# Designing an antibody Fv against a ricin B lectin domain-containing protein

The target is a ricin B lectin domain-containing protein from Scleroderma citrinum Foug A.

Target sequence, possibly one domain of the protein: MSNTSDLRDGPYFIWSEGHTPLNLCGSPPEQPVVAFNDGGRGFNVRKINGPPNTYLLSEGHTSFIQDVTGNVVLDAKPNTQPQLWVITPHGEDKYTVVKEGTILAWTDPGGPAGCERELHLTELNPIRPEVLFEFRPIFE

Starting heavy (HC) and light (LC) variable domains, each numbered sequentially: VH: DVQLQESGPGLVKPSQSLSLTCTVTGYSITSGDEWNWIRQFPGNELEWMGYIDYDGDTAYNPSLKSRISITRDTSKNQFFLQLNPVTTEDTATYYCARLDRYRDILDYWGQGTLVTVSA VL: DIKMTQSPSLMSASPGEKVTMTCSASSSSILVYWYQQKPRSSPKPWIYLISNLASGVPARFSGSGSGTSYSLTISSMEAEDAATYYCQQFYGDLRTFGAGTKLEIK

In silico complex, binder last:
């Protein structure tokens, strides 16, 4: 059993365990991250050296995936300090994504794909399908 | 192998326009990344001037926004800097550089070209 | 008004000495980067996102910091490390460089 993430720096499509790609709805500067079954969105994944399995998640270098009041959003507000995410493998190319310094994990609520299926944060344990995600690289 | 090279006149008179070309080989400027101009003053201070990205969108340093234009010619794999008008304070070594979109580092730089603004 | 302040502007170290230079940012951010520049050469990426070593950078280099205060450290100085080091911060699309720390070998 390995707790070490093997995600290389670069862009990824991210998929909910239910085989639904993640995308954005709404408009800047806060766009909910949603499970949307038509066209995934690439997110840039960059490892922070030092702490284990810790990553910065962004779109470009101006917008960051953030916890805003318990919801997972792409946050493009000026002067936002980026939050960090602990991304841990759980076998079969599945990962949990936990807000650094907490036990709160990305959670797909399920239901019909679309803008109303917003990712939010719940306690990681027990490990269950709604907290598992696939990272599919988009390399040059 | 990605390479960038600056070219253009080394001497420009005050109130005129500075025009520089960056020629890129080994990577298409439409394939990705941001294509930047950065200058280094005689005291070695670095200043980011602006970029044109792979889609052709631009961003500029606010301190230069009224004077700067960055454009490209994708058929020649080149991008350009125009700074107008210039003063003697624009004397610097001008670099073009690629910002790698994976790590947001300026990973490839040209050799730099000295531009002197003098009467 | 985004500014990065590097300290010291000039320093010397003997081979084997531990070297630390600092960079203060006017805005808190983890988007802090370091570049090395040798005479007659363009800058090279050195450290990205505070503490990640760029390709080819020796393991004796490290980066650290948080908030508005960041450091580059060389655990044991070597002659090839003599160079000017620039810190850099992103603020949206704006990139702001520090004035540089020139490191000389004694």
């Amino acid at each position: 059993m390995s707790n070490t993430s093997d995600l290389r720096d670069g862009p990824y499509f991210i998929w909910s365990e239910g085989h639904t790609p993640l995308n954005l709805c709404g408009s800047p500067p806060e766009q909910p991250v949603v499970a949307f079954n038509d066209g995934g969105r690439g997110f840039n994944v960059r490892k922070i050296n030092g702490p284990p399995n810790t990553y910065l998640l962004s779109e470009g270098h101006t917008s960051f995936i953030q916890d805003v009041t318990g919801n997972v959003v792409l946050d493009a507000k000026p002067n936002t300090q980026p939050q960090l995410w602990v991304i841990t493998p759980h076998g079969e190319d599945k990962y949990t994504v936990v807000k650094e310094g907490t036990i709160l994990a990305w959670t797909d609520p399920g239901g019909p794909a679309g803008c109303e299926r917003e990712l939010h944060l719940t306690e990681l344990n027990p490990i269950r399908p709604e907290v598992l995600f696939e990272f599919r690289p988009i390399f040059e | 192998d990605v390479q960038l090279q600056e070219s253009g006149p080394g001497l420009v008179k005050p109130s005129q326009s500075l025009s520089l070309t960056c020629t890129v080989t080994g990577y298409s400027i439409t394939s990705g990344d941001e294509w930047n101009w950065i200058r280094q003053f005689p005291g070695n201070e670095l200043e980011w001037m602006g970029y044109i990205d792979y889609d052709g969108d631009t961003a500029y340093n606010p301190s230069l926004k009224s004077r700067i234009s960055i454009t490209r010619d994708t058929s020649k794999n080149q991008f350009f800097l125009q700074l107008n008008p210039v003063t003697t304070e624009d004397t610097a070594t001008y670099y073009c550089a690629r910002l790698d979109r994976y790590r947001d580092i300026l990973d490839y730089w040209g050799q730099g070209t000295l531009v002197t603004v003098s009467a | 008004d985004i500014k990065m302040t590097q300290s010291p502007s000039l320093m010397s170290a003997s081979p084997g000495e531990k070297v630390t230079m600092t960079c203060s940012a006017s805005s808190s951010s983890i988007l802090v980067y370091w570049y090395q520049q040798k005479p007659r050469s363009s800058p090279k990426p050195w450290i990205y996102l505070i503490s990640n070593l760029a390709s080819g950078v020796p393991a004796r280099f490290s980066g650290s910091g948080s908030g508005t205060s960041y450091s580059l450290t060389i655990s044991s100085m070597e002659a090839e490390d003599a160079a000017t080091y620039y810190c850099q911060q992103f603020y949206g699309d704006l990139r702001t460089f520090g004035a540089g720390t020139k490191l000389e070998i004694k």

All structures and outcomes here are computed predictions, untested by experiment.

1. With LC Ser28→His + Phe90→Leu, does the binder become less sticky toward the target? No, it is predicted to become stickier. His28 grazes target Gln81 as serine did, and Leu90 replaces the aromatic ring against target His61. LC Leu31 gains contact with target Pro82, while hydrogen bonds from LC Tyr33, Ser51 and Arg95 to the target disappear. These contacts do not readily explain the gain, and neither mutation can take sole credit. This candidate becomes the reference, on which further mutations are built.

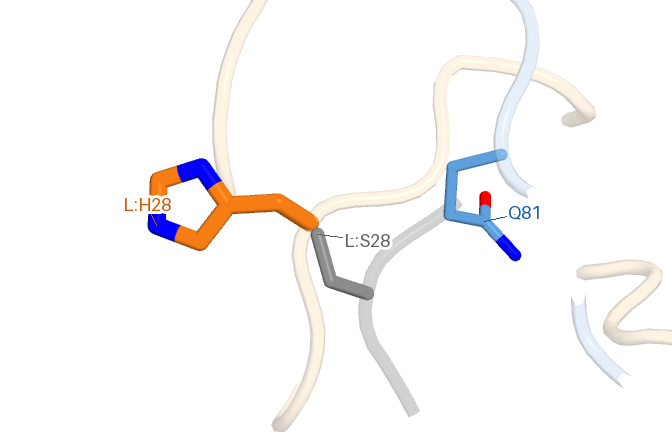
LC Ser28→His beside target Gln81, with the old side chain gray, the new one orange and the target blue. Throughout, dashed lines are the polar contacts of just the one model drawn; the text follows the consensus of the predictions, so the two can differ.

2. Is binding to the target preserved in the HC Ala59→Ser candidate? Yes, predicted binding is essentially preserved. Neither side chain at this CDR-H2 position makes lasting contact with the target, so the added hydroxyl probably has little to do. The hydrogen bond from LC Tyr33 to target Arg46 returns without evident benefit, and the reference keeps alanine.

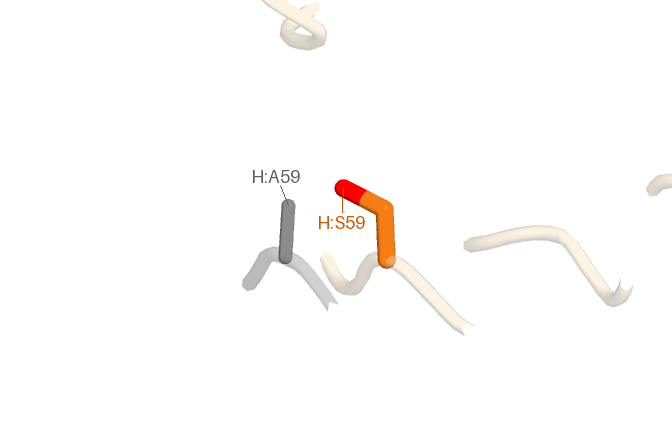
HC Ala59→Ser, with no target residue near enough to draw.

3. Does the LC Ile30→Phe + Tyr33→His candidate hold on to the target more tightly? Seemingly not; its predicted grip loosens greatly. In the reference's CDR-L1, Ile30 rests against the nonpolar target residues Pro82 and Leu84, and Tyr33 brushes target Arg46. A rigid phenyl ring may fit poorly where isoleucine sat, or histidine may fail to fill tyrosine's space. The candidate cannot be placed reliably on the target, so both ideas remain guesses, and the pair is dropped.

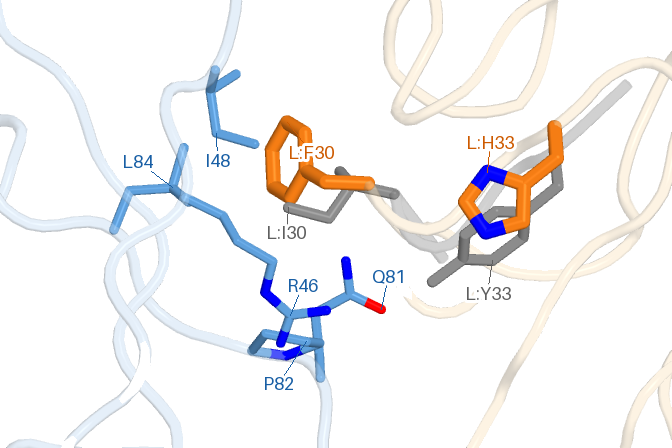
LC Ile30→Phe + Tyr33→His with target Arg46, Ile48, Gln81, Pro82 and Leu84.

4. Does LC Ser29→Tyr make the binder less sticky? No, it is modelled as about equally sticky. Serine at this CDR-L1 position only skims target Gln81, whereas the larger tyrosine lies against target Pro82. However, LC Leu31 loses its own contact with that proline, so the ring may simply trade one nonpolar contact for another. The reference is unchanged.

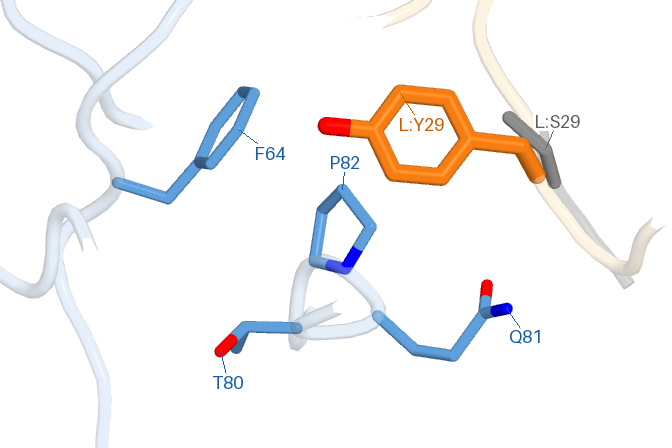
LC Ser29→Tyr with target Phe64, Thr80, Gln81 and Pro82.

5. Is binding preserved with HC Asp104→Ser + LC Tyr91→Val? No, it is predicted to fall sharply, and no dependable binding arrangement emerges. In the reference, Asp104 in CDR-H3 leans on target His61, and Tyr91 in CDR-L3 meets target Asn79. Serine removes a negative charge close to target Arg46, a plausible cost, though valine's effect cannot be separated from it. Neither mutation is kept.

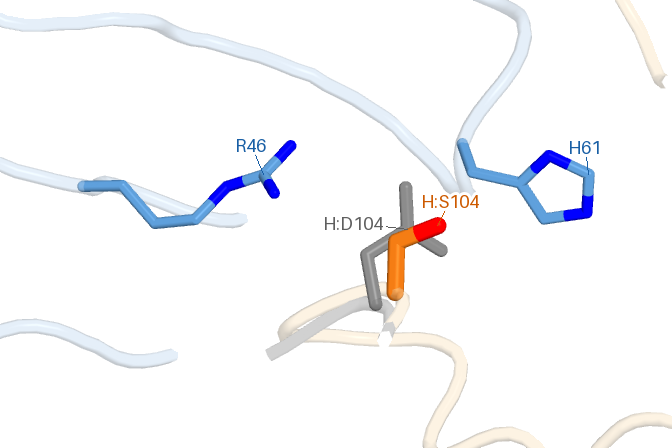
HC Asp104→Ser, laid onto the reference pose, with target Arg46 and His61.

6. Does LC Ser29→His + Leu31→Val give a tighter hold? Seemingly not; the computed hold is far looser, with the binder's position uncertain. Ser29 has only a glancing contact with target Gln81, but Leu31 nestles against target Phe64 and Pro82. Valine is shorter and may not reach this nonpolar patch. Since LC position 29 has accepted a bulky tyrosine, valine is the likelier culprit, although histidine is not cleared. The reference stands.

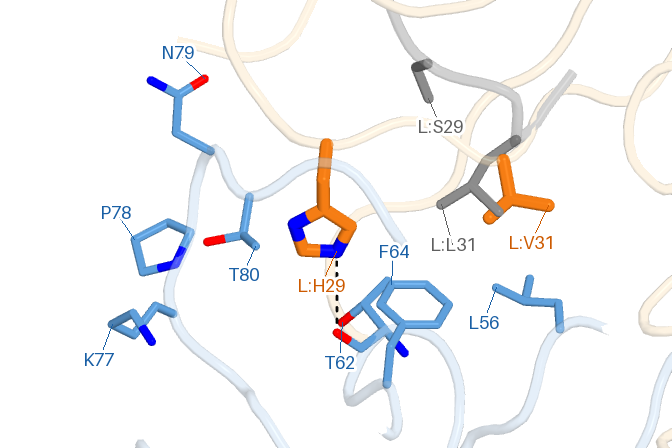
LC Ser29→His + Leu31→Val with target residues including Leu56, Thr62, Phe64 and Asn79.

7. With HC Tyr102→Asn + LC Leu31→Val, does the binder lose stickiness? Yes, it is predicted to be much less sticky. Tyr102 in CDR-H3 lies against target Pro11 and makes a backbone hydrogen bond to target Asn44. Asparagine could keep that bond but has no ring to set against proline, while valine again shortens the side chain facing target Phe64. With no trustworthy model of the complex, either or both may be responsible. The candidate is set aside.

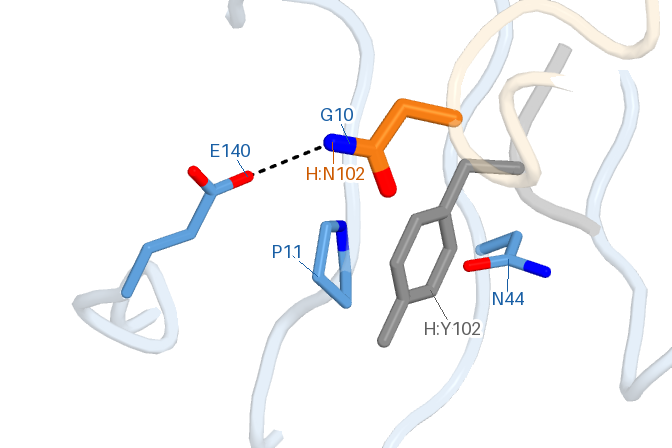
HC Tyr102→Asn with target Gly10, Pro11, Asn44 and Glu140.

8. Does binding survive LC His28→Ser + Leu90→Tyr? No, predicted binding is greatly reduced, and the new contacts cannot be read reliably. His28 only grazes target Gln81, while Leu90 sits against target His61. Restoring Ser28 leaves this candidate just one hydroxyl away from the starting design, which had Phe90. That suggests the space beside target His61 has little room or no partner for this polar group. The reference keeps His28 and Leu90.

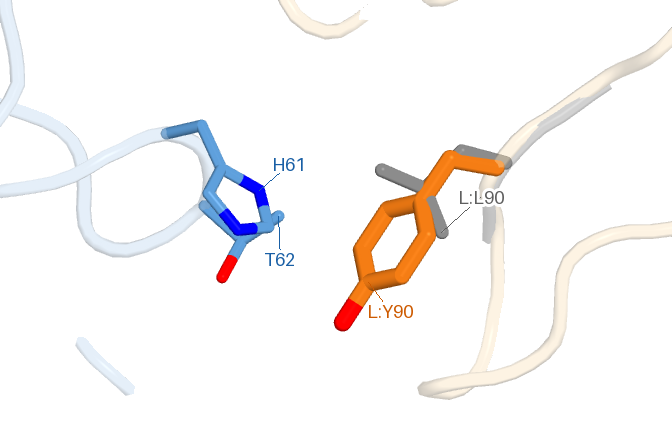
LC Leu90→Tyr with target His61 and Thr62.

9. Does the LC Tyr91→Asn candidate grip the target more tightly? Seemingly yes, in the prediction. Tyrosine rested against target Asn79, whereas asparagine makes no persistent target contact here. Elsewhere, LC Ser51 regains its backbone hydrogen bond to target Asn49. A smaller polar side chain may let the binder settle better beside this polar target loop, though the contacts do not establish that. Asn91 is carried forward in the new reference.

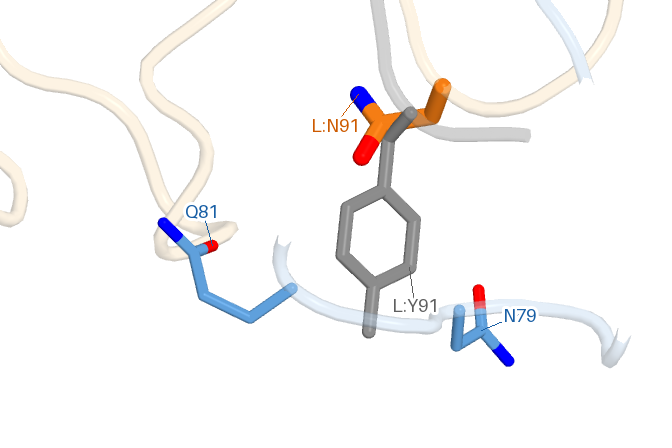
LC Tyr91→Asn with target Asn79 and Gln81.

10. Is the binder less sticky with LC Leu31→Ile? Yes, it is computed to be less sticky. Leucine touches target Phe64 and Pro82, but isoleucine keeps only Phe64, and LC Leu49 loses target Leu56. New contacts with target Gly10, Asn49 and His61 apparently do not compensate. The two side chains are the same size, so shape probably matters: isoleucine, like valine, branches next to the backbone, while leucine carries its bulk farther out. Leu31 stays.

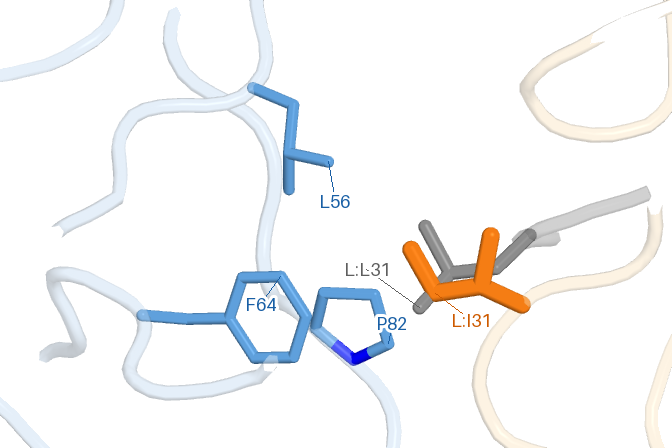
LC Leu31→Ile with target Leu56, Phe64 and Pro82.

11. Is binding preserved in the LC Leu90→Arg candidate? No, it is expected to drop steeply, with no convincing fit to the target. A compact nonpolar contact with target His61 gives way to a long, charged side chain that is costly to bury. Together with the phenylalanine and tyrosine results, this suggests that the position prefers a wholly nonpolar residue of moderate size. The reference retains leucine.

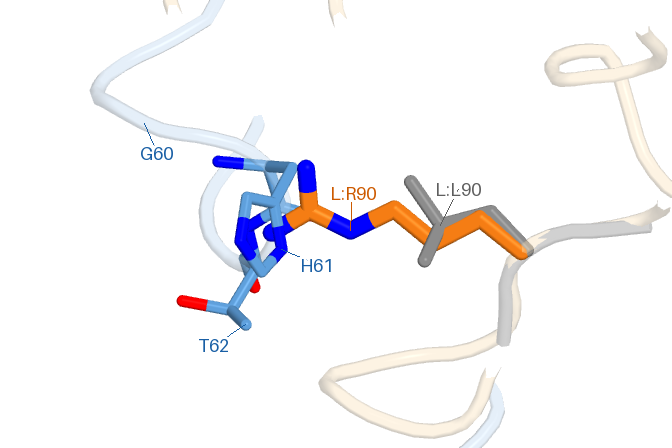
LC Leu90→Arg, laid onto the reference pose, with target Gly60, His61 and Thr62.

12. Does LC Leu49→Ala + Asn52→Gln tighten the hold? Seemingly not; the modelled hold weakens greatly, leaving the placement unresolved. In the reference's CDR-L2, Leu49 fits against target Arg46, Ile48 and Leu56, and Asn52 hydrogen-bonds to the backbone of target Lys47. Alanine would remove most of that packing, and glutamine's extra carbon could misalign the hydrogen bond. Their separate costs are unknown, and both are discarded.

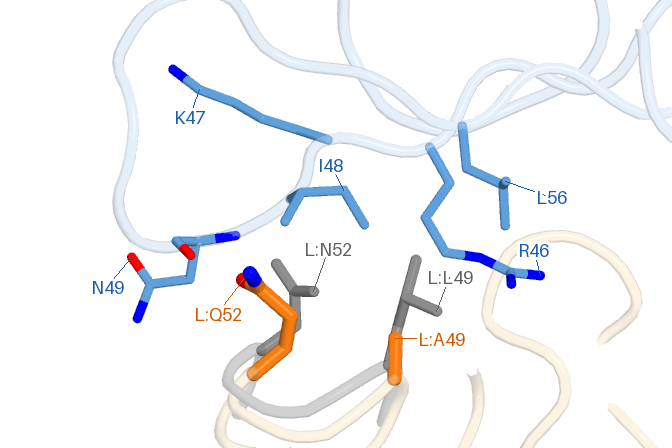
LC Leu49→Ala + Asn52→Gln with target Arg46, Lys47, Ile48, Asn49 and Leu56.

13. With HC Glu34→Arg + LC Tyr48→Asn, does the binder become less sticky? Yes, far less sticky by prediction, and no reliable complex is found. Glu34 in CDR-H1 touches and hydrogen-bonds to target His61, while the framework residue Tyr48 hydrogen-bonds to target Asp9. Arginine reverses the charge beside the histidine, and asparagine probably falls short of the aspartate. Either could account for the loss, and the reference remains.

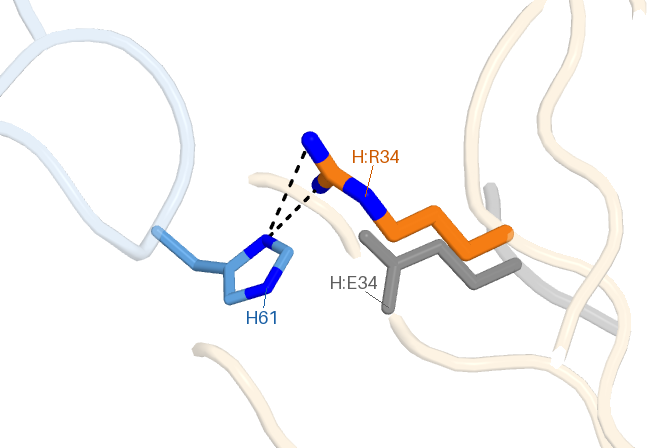
HC Glu34→Arg with target His61.

14. Is binding maintained with HC Asp104→Arg + LC Tyr33→Asp? No, computed binding is much reduced, and the geometry is uncertain. In the reference, Asp104 forms a salt bridge with target Arg46, which Tyr33 lightly touches. The new arginine would face another positive charge, and an aspartate at LC position 33 apparently cannot rescue this and may do harm itself. Neither mutation is retained.

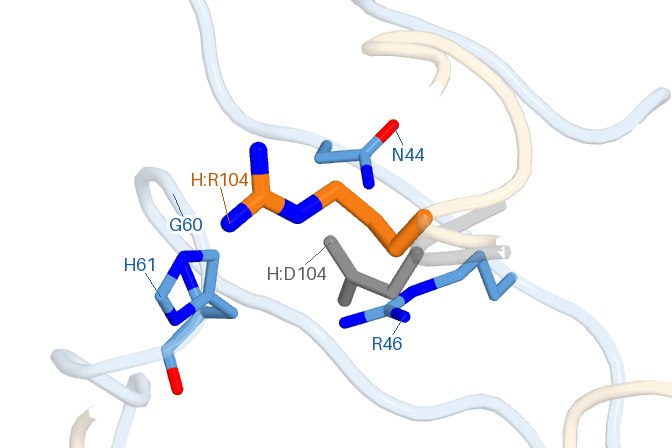
HC Asp104→Arg, laid onto the reference pose, with target Asn44, Arg46, Gly60 and His61.

15. Does the LC Ser29→Leu + Ile50→Met candidate hold on more tightly? Seemingly yes, and by a large predicted margin. Leu29 makes a backbone hydrogen bond to target Gln81, which serine only skimmed, and Met50 in CDR-L2 just reaches target Ile48, where isoleucine had no lasting contact. LC Ile30 gains target Phe64 and Asn79, and HC Tyr102 gains target Gly10, although LC Leu49 loses target Leu56. Because the new bond uses the backbone, the benefit may come from a better-seated CDR-L1. Neither mutation is tested alone, and both enter the new reference.

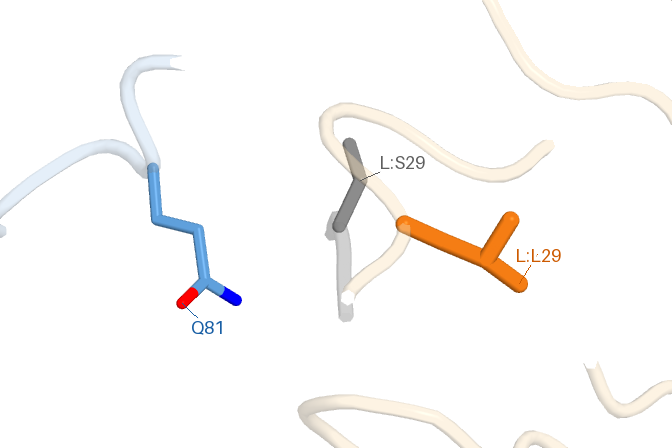
LC Ser29→Leu with target Gln81.

16. Does LC Ile30→Ser + Leu31→Asp leave the binder less sticky? Yes, it is predicted to be far less sticky, with no well-defined placement. Ile30 now lies against target Thr62, Phe64, Asn79, Thr80 and Gln81, and Leu31 joins it at Thr62 and Phe64. The mutations would strip away this nonpolar cover and put a charge beside the target's phenyl ring, which probably explains the loss. The reference is kept.

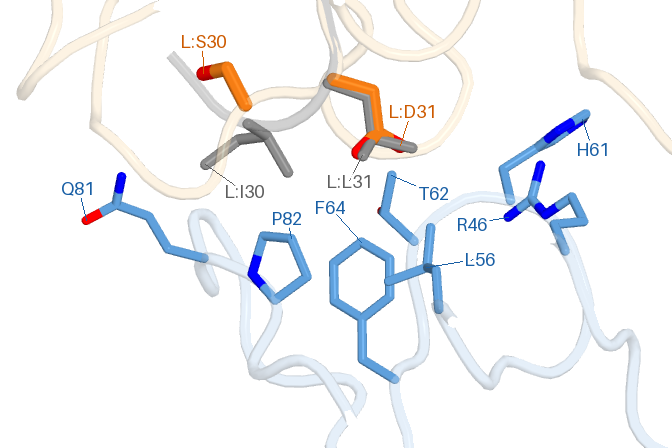
LC Ile30→Ser + Leu31→Asp, laid onto the reference pose, with target residues including Thr62, Phe64, Gln81 and Pro82.

The best design overall is candidate 15, which carries LC Ser28→His + Ser29→Leu + Ile50→Met + Phe90→Leu + Tyr91→Asn. It is predicted to bind far better than the starting design, with a confidently modelled interface.

Final sequences: VH: DVQLQESGPGLVKPSQSLSLTCTVTGYSITSGDEWNWIRQFPGNELEWMGYIDYDGDTAYNPSLKSRISITRDTSKNQFFLQLNPVTTEDTATYYCARLDRYRDILDYWGQGTLVTVSA VL: DIKMTQSPSLMSASPGEKVTMTCSASSHLILVYWYQQKPRSSPKPWIYLMSNLASGVPARFSGSGSGTSYSLTISSMEAEDAATYYCQQLNGDLRTFGAGTKLEIK

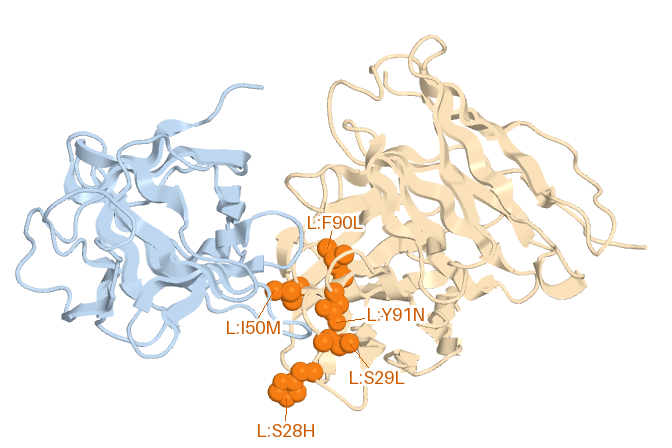
The final complex, with the target pale blue, the binder pale orange and side chains that differ from the start as orange spheres.

For this target, the predictions favor nonpolar side chains of the appropriate shape: LC Ile30 and Leu31 over target Thr62 and Phe64, LC Leu49 against target Arg46 and Ile48, and LC Leu90 beside target His61. Single mutations support leucine at LC positions 31 and 90, while the evidence for 30 and 49 comes from pairs.

They also favor keeping HC Glu34 and Asp104 as acidic partners for target His61 and Arg46, and the HC Tyr102 ring against target Gly10 and Pro11. In the final model, HC Arg103 forms a salt bridge with target Asp9, and the short polar LC Ser51 and Asn52 hydrogen-bond along target Lys47 and Asn49. LC His28, Leu29 and Asn91 hydrogen-bond to the target loop bearing Asn79 and Gln81, with asparagine preferred to tyrosine at 91 and Leu29 favored together with LC Met50.

The predictions argue against branching next to the backbone at LC 31, polar replacements for the LC 30 and 31 pair, and tyrosine or arginine at LC 90. Judging from paired mutations, they also disfavor reversing the charge of either HC acid or shrinking LC Leu49 or HC Tyr102.